The target is a four-helix bundle copper-binding protein from Pseudomonadota: MSEKEIESKKQQQEKEGISRRDVLLGMGAAATMAYAGSASAAAKGHDHSKHSTQLTDVMDGVNACLDKGRRCIAHCMVSFTEGDTELAECASKAQEMMSVCGGFAYLVASNSSYTKEYAQICEKVCEDCAKECKKHEKHIECDACGKACDDLVDAIKLSIS

The starting design is a 63-residue minibinder: SKKEEMMKAVKEFLEFMKDLRQFYKAKGFSKDEIKAILNPIPDYLTRPLIKMATEVRKEELAQ

The binder's two helices meet a site formed by target Met77, Phe80 and Thr81, a loop carrying Gly83 and Thr85, and a helical stretch from Ala88 to Ser99. Target Arg70 and Arg71 add positive charge. Every structure and outcome here is computed, and nothing has been measured.

## Step 1: E60Q

Binder Glu60, in helix 2, hydrogen-bonds to target Thr85. Does removing its charge with E60Q matter?

Predicted binding is essentially unchanged. Gln60 keeps the bond, so a neutral partner seems sufficient, although the binder moves and loses hydrogen bonds to target Gly83 and Ser99. The starting design remains the running best.

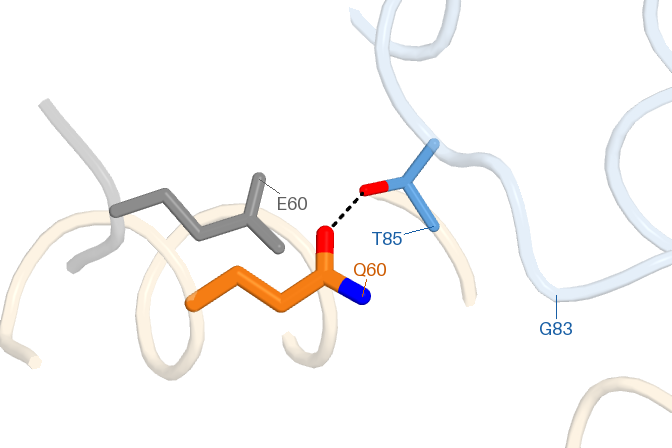
E60Q near target Gly83 and Thr85, with the old side chain gray, the new one orange and target residues blue. Here and below, any dashes link polar atoms that lie close in one sampled model; the text goes by what most predictions agree on, which may be fewer bonds.

## Step 2: F29Y and T54L

The binder's loop residue Phe29 has no lasting target contact, while Thr54 in helix 2 touches target Ala88. What do F29Y and T54L do together?

The pair is predicted to improve binding and joins the running best. Tyr29 stays off the target, while Leu54 reaches both Ala88 and Ser92. Leucine may cover these small residues more fully, but this step cannot separate the mutations.

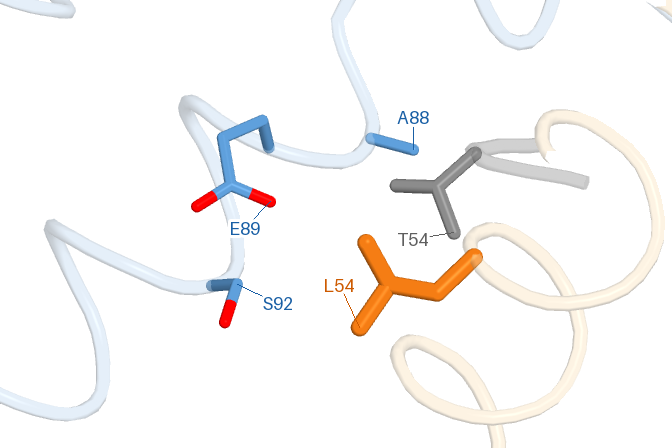
T54L beside target Ala88, Glu89 and Ser92.

## Step 3: F13Y

Binder Phe13, in helix 1, makes no consistent target contact. What comes of adding a hydroxyl with F13Y?

The predicted effect is neutral, and the mutation is dropped. Tyr13 meets target Met77 and binder Leu14 gains target Val78, but binder Lys11 leaves target Thr81, perhaps an even trade.

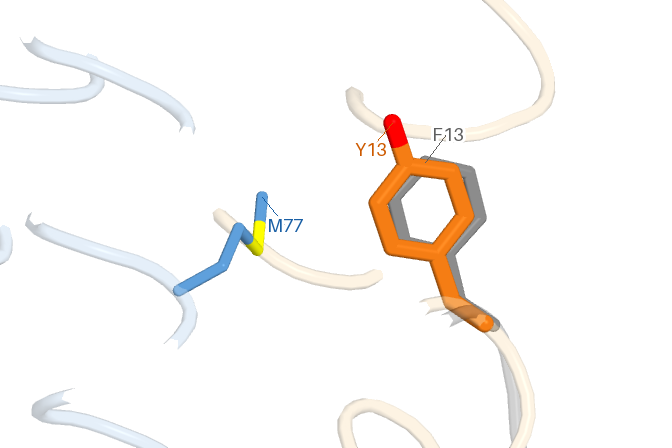
F13Y beside target Met77.

## Step 4: M6S and Y29Q

Binder Met6, in helix 1, rests against target Phe80, Gly83 and Thr85, while Tyr29 has no regular partner. How does the design respond to M6S with Y29Q?

It is a far poorer predicted binder, with no reliable placement on the target. Serine probably cannot replace methionine's nonpolar contact with Phe80, though the loop mutation may contribute.

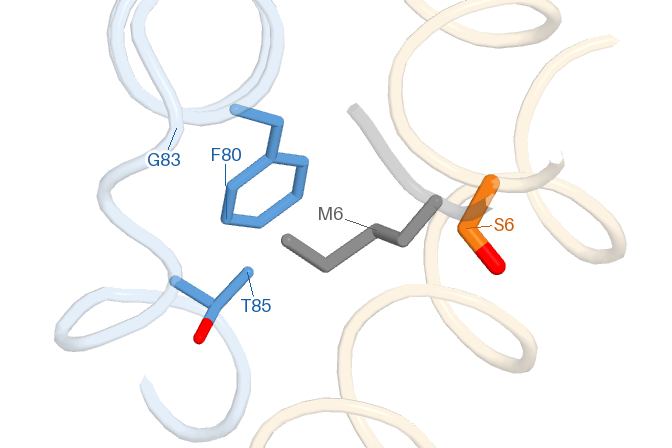
M6S with target Phe80, Gly83 and Thr85.

## Step 5: G28Y and R57N

The binder's loop residue Gly28 lies off the interface, and Arg57 in helix 2 touches target Thr85 and Ala88. Where do G28Y and R57N lead?

The variant underperforms badly in silico. Tyr28 finds no partner, and Asn57 hydrogen-bonds to Thr85 but loses Ala88 as the binder repositions. The shorter side chain may cover too little, or the loop may need glycine's flexibility.

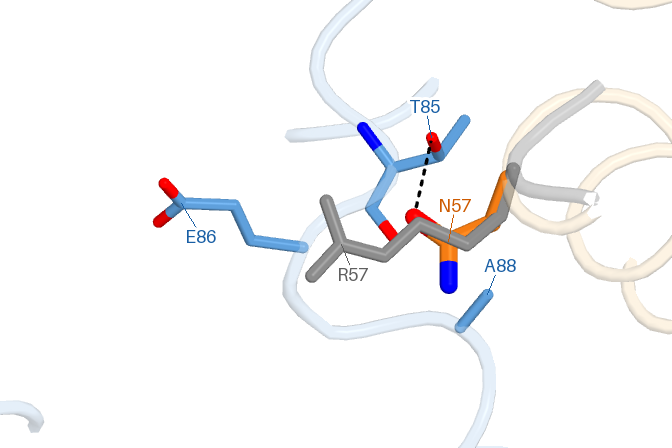
R57N with target Thr85, Glu86 and Ala88.

## Step 6: P42S

Binder Pro42 sits in helix 2 without a stable target contact. Does P42S make a difference?

The variant outperforms the running best in silico and replaces it. Ser42 also stays off the target, but binder Ile50 gains target Ile73, while hydrogen bonds to target Gln95 and Ser99 disappear. Proline lacks a backbone NH, so replacing it may let the helix settle more favorably.

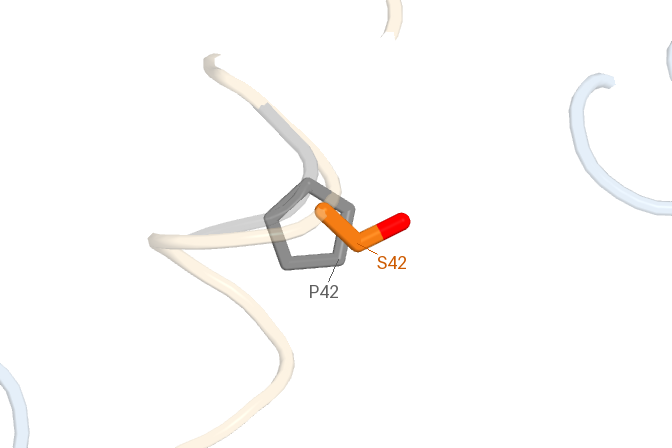
P42S, with the old binder overlaid on the new pose and no target residue near enough to draw.

## Step 7: V10F and N39K

Binder Val10, in helix 1, contacts target Met77, Phe80 and Thr81, and Asn39 in helix 2 touches target Arg70. What follows from V10F with N39K?

The pair is predicted to impair binding. Phe10 keeps valine's partners, but binder Leu49 and Ile50 lose Met77, and Lys39 puts positive charge beside Arg70. Crowding, repulsion or both may outweigh the restored hydrogen bonds to target Gln95 and Ser99.

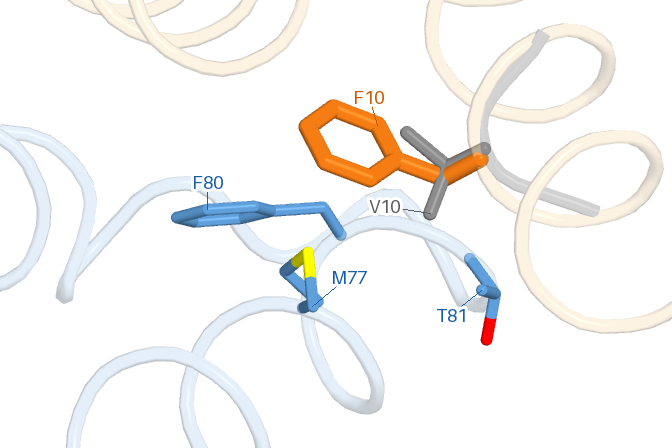
V10F with target Met77, Phe80 and Thr81, the old binder overlaid on the new pose.

## Step 8: I41E and R47Y

In binder helix 2, Ile41 grazes target Leu24 and Gly28, and Arg47 lies against target Gln95. How do I41E and R47Y fare?

The predicted effect is strongly negative. Glu41 reaches target Leu66 and Met98 and forms a salt bridge with Arg70, while Tyr47 only brushes Gln95. The binder moves, losing its Asp43 bridge to Arg70 and its contacts with target Ile73. The new bridge may merely replace the old, at the expense of packing.

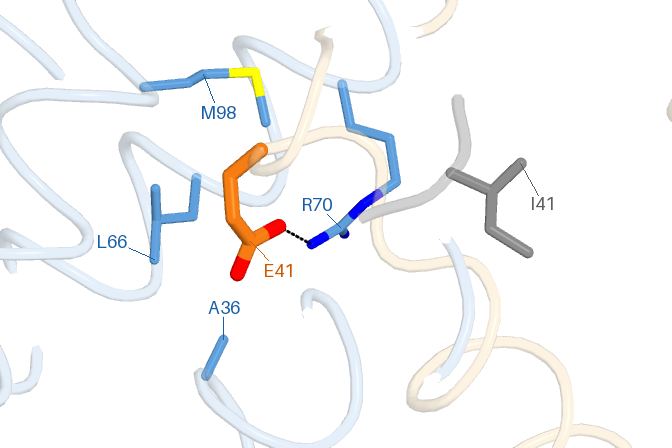
I41E with target Ala36, Leu66, Arg70 and Met98, the old binder overlaid on the new pose.

## Step 9: R47Q

Binder Arg47 still leans on target Gln95. What does R47Q do alone?

Predicted binding holds level, and arginine stays. Gln47 preserves the contact, suggesting that positive charge is dispensable here.

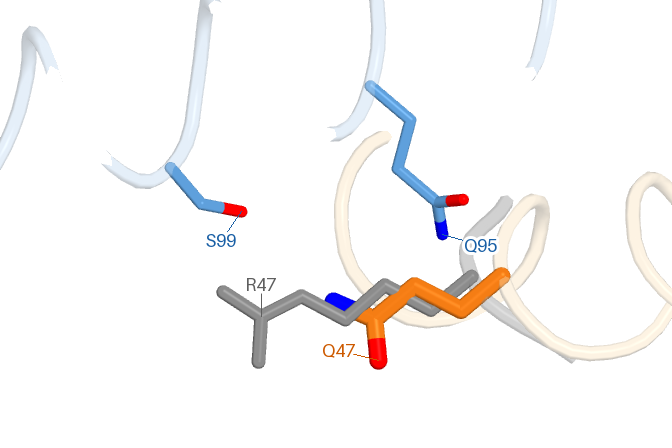
R47Q near target Gln95 and Ser99.

## Step 10: I37N

Binder Ile37, in helix 2, touches target Thr32. What happens when I37N makes it polar?

The variant ties in silico and is set aside. In an altered arrangement, Asn37 meets target Ala39 and hydrogen-bonds to the Ser40 backbone, while binder Phe16 gains target Met27, Ala30 and Ala31. This region seems to accept alternative contacts without rewarding them.

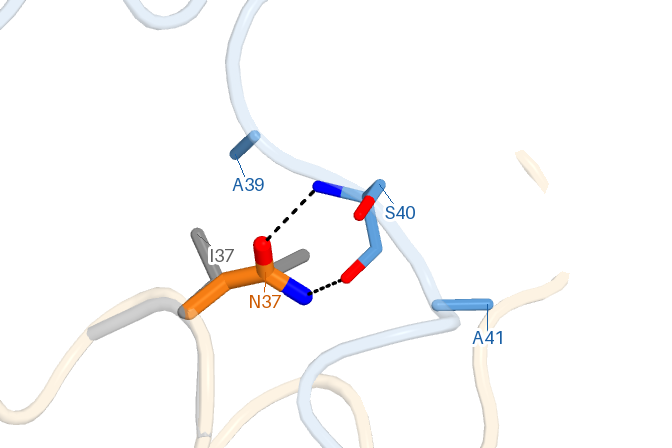
I37N with target Ala39, Ser40 and Ala41, the old binder overlaid on the new pose.

## Step 11: M6Q and A53R

Binder Met6 touches target Phe80, Gly83 and Thr85, and Ala53 in helix 2 also meets Phe80. What is the effect of M6Q with A53R?

The pair is predicted to impair binding severely, leaving no trustworthy model of the complex. Both mutations bring polar groups to an aromatic ring, and arginine may not fit alanine's space. Either could be responsible.

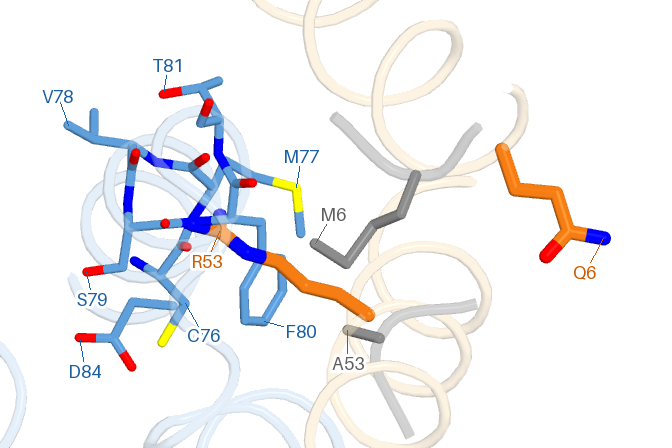
M6Q and A53R overlaid on the earlier design's pose, with target Cys76 through Thr81 and Asp84.

## Step 12: S42A and K58E

Neither Ser42 nor Lys58, both in binder helix 2, has a persistent target contact. Do S42A and K58E matter?

The predicted effect is negligible, and neither is kept. The binder shifts, but both positions stay off the target. Alanine's apparent tolerance suggests that the earlier gain comes from removing proline more than from adding serine.

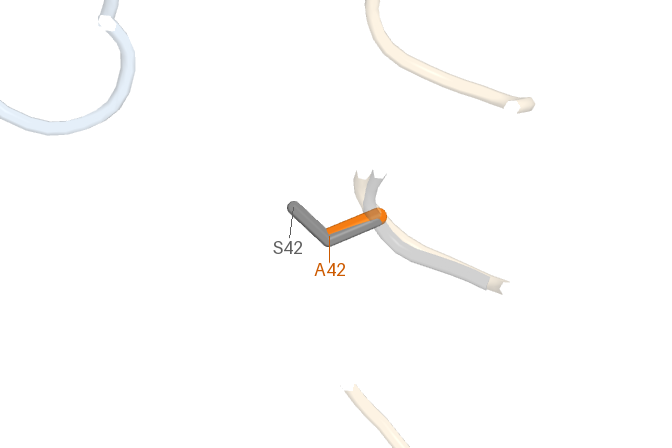
S42A, with the old binder overlaid on the new pose and no target residue within drawing range.

## Step 13: I50L and R57I

Binder Ile50, in helix 2, contacts target Ile73, Met77, Ala91, Ser92 and Gln95, while Arg57 touches target Thr85. What do I50L and R57I bring?

The result is a much poorer predicted binder. Leu50 trades Ile73 and Met77 for Phe80 and Ala88. Ile57 keeps Thr85, but the displaced binder loses hydrogen bonds to target Gly83 and Thr85. Branching at position 50 may matter, though replacing Arg57 could also be the cause.

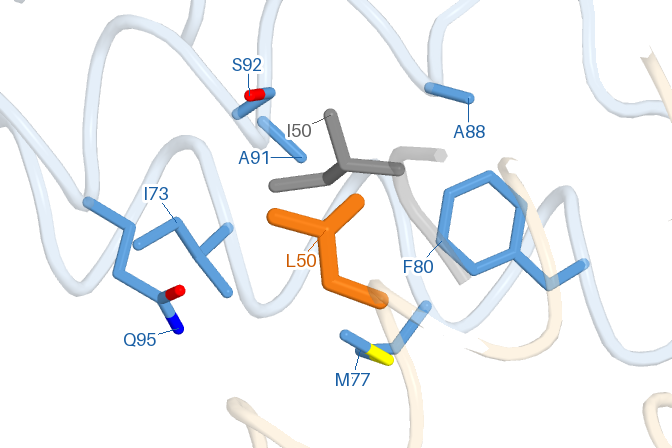
I50L among target Ile73, Met77, Phe80, Ala88, Ala91, Ser92 and Gln95.

## Step 14: F16L and L54T

Binder Phe16, in helix 1, touches target Leu24, and Leu54 spans target Ala88 and Ser92. How does F16L with the reversion L54T compare?

Predicted binding is about the same, and the running best stands. Leu16 has no regular partner and Thr54 keeps only Ala88, which casts doubt on leucine as the source of the gain in step 2.

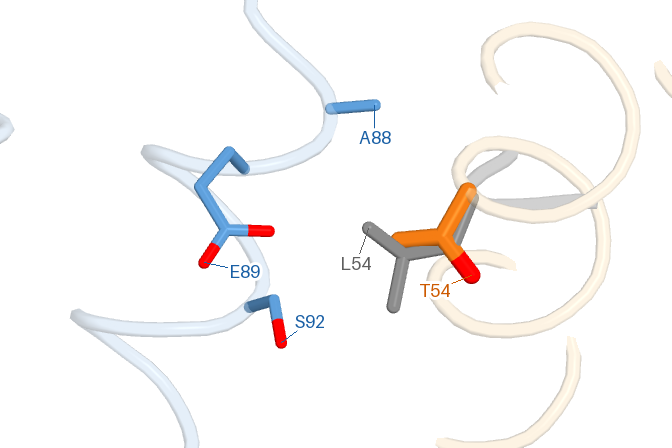
L54T beside target Ala88, Glu89 and Ser92.

## Step 15: F16Y

With binder Phe16 against target Leu24, what does F16Y change?

The predicted effect is again neutral, so phenylalanine stays. Tyr16 meets target Arg20 instead, suggesting that the Leu24 contact is replaceable.

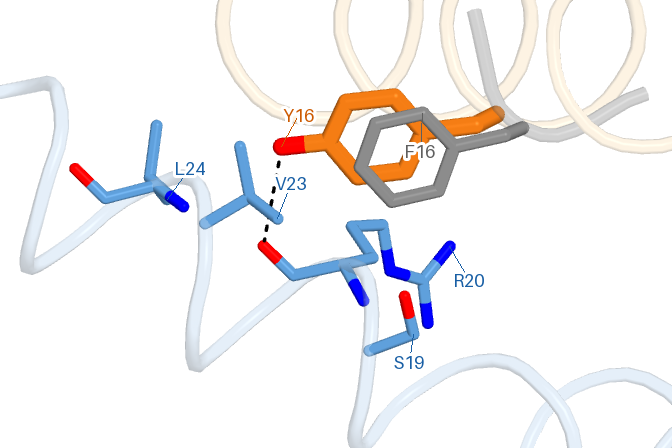
F16Y near target Ser19, Arg20, Val23 and Leu24.

## Step 16: F16L

What if F16L alone replaces the binder ring that touches target Leu24?

The variant draws level in silico and is not kept. Leu16 meets target Arg21, and binder Arg57 gains target Glu86. Position 16 appears permissive, so it probably conceals no large effect of L54T in step 14.

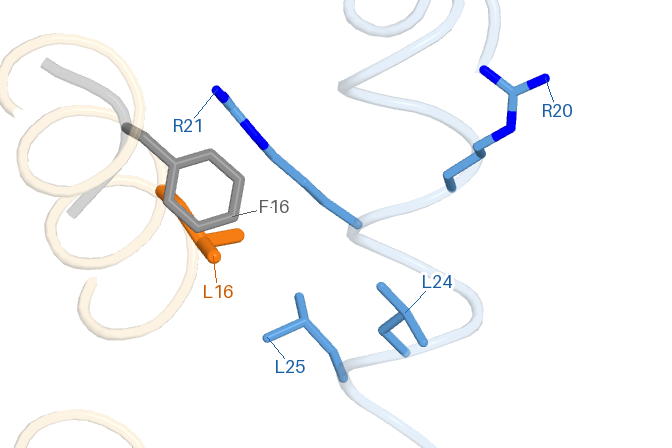
F16L near target Arg20, Arg21, Leu24 and Leu25.

## Step 17: I41V

Binder Ile41 only skims target Leu24 and Gly28. What does shortening it with I41V do?

Predicted binding hardly changes, and isoleucine is retained. The binder moves and Val41 has no lasting partner, so those glancing contacts probably contribute little.

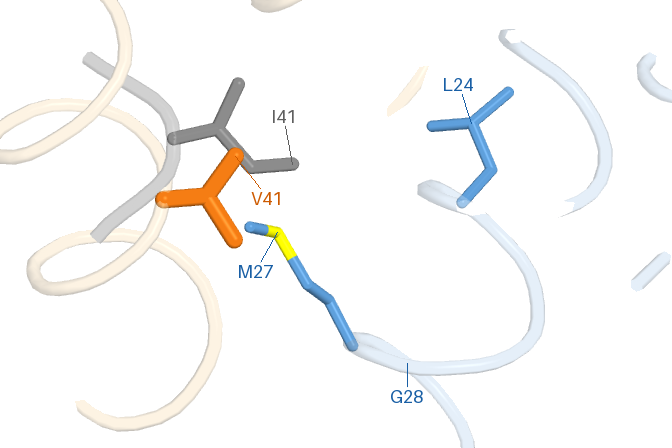
I41V near target Leu24, Met27 and Gly28.

## What this target wants

The overall best comes from step 6, carries F29Y, T54L and P42S, and is a far better predicted binder than the start: SKKEEMMKAVKEFLEFMKDLRQFYKAKGYSKDEIKAILNPISDYLTRPLIKMALEVRKEELAQ

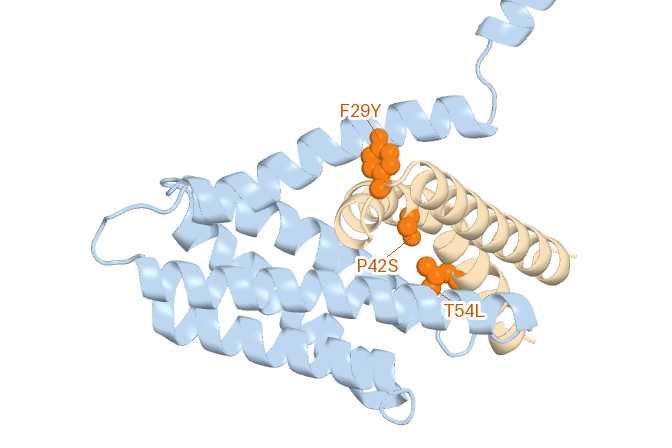
The final complex, with the target pale blue, the binder pale orange and side chains that differ from the start as orange spheres.

The predictions favor a nonpolar surface around target Met77 and Phe80: binder Met6, Val10, Leu49, Ile50 and a small Ala53. At the margins, they favor keeping binder Arg57 against target Thr85, with a hydrogen-bonding residue at 60, and acidic Asp43 opposite target Arg70. They also prefer serine, or apparently alanine, to proline at binder position 42. Positions 16, 37, 47 and 54 tolerate the single or near-isolated changes tried, apart from the unresolved case of Tyr47.

The predictions argue against polar residues facing target Phe80, extra bulk at binder position 10, positive charge beside target Arg70, and rearranging binder Ile50's contacts. These warnings come from paired mutations, so each remains an inference. Overall, the models favor preserving the central packing over collecting new hydrogen bonds or salt bridges.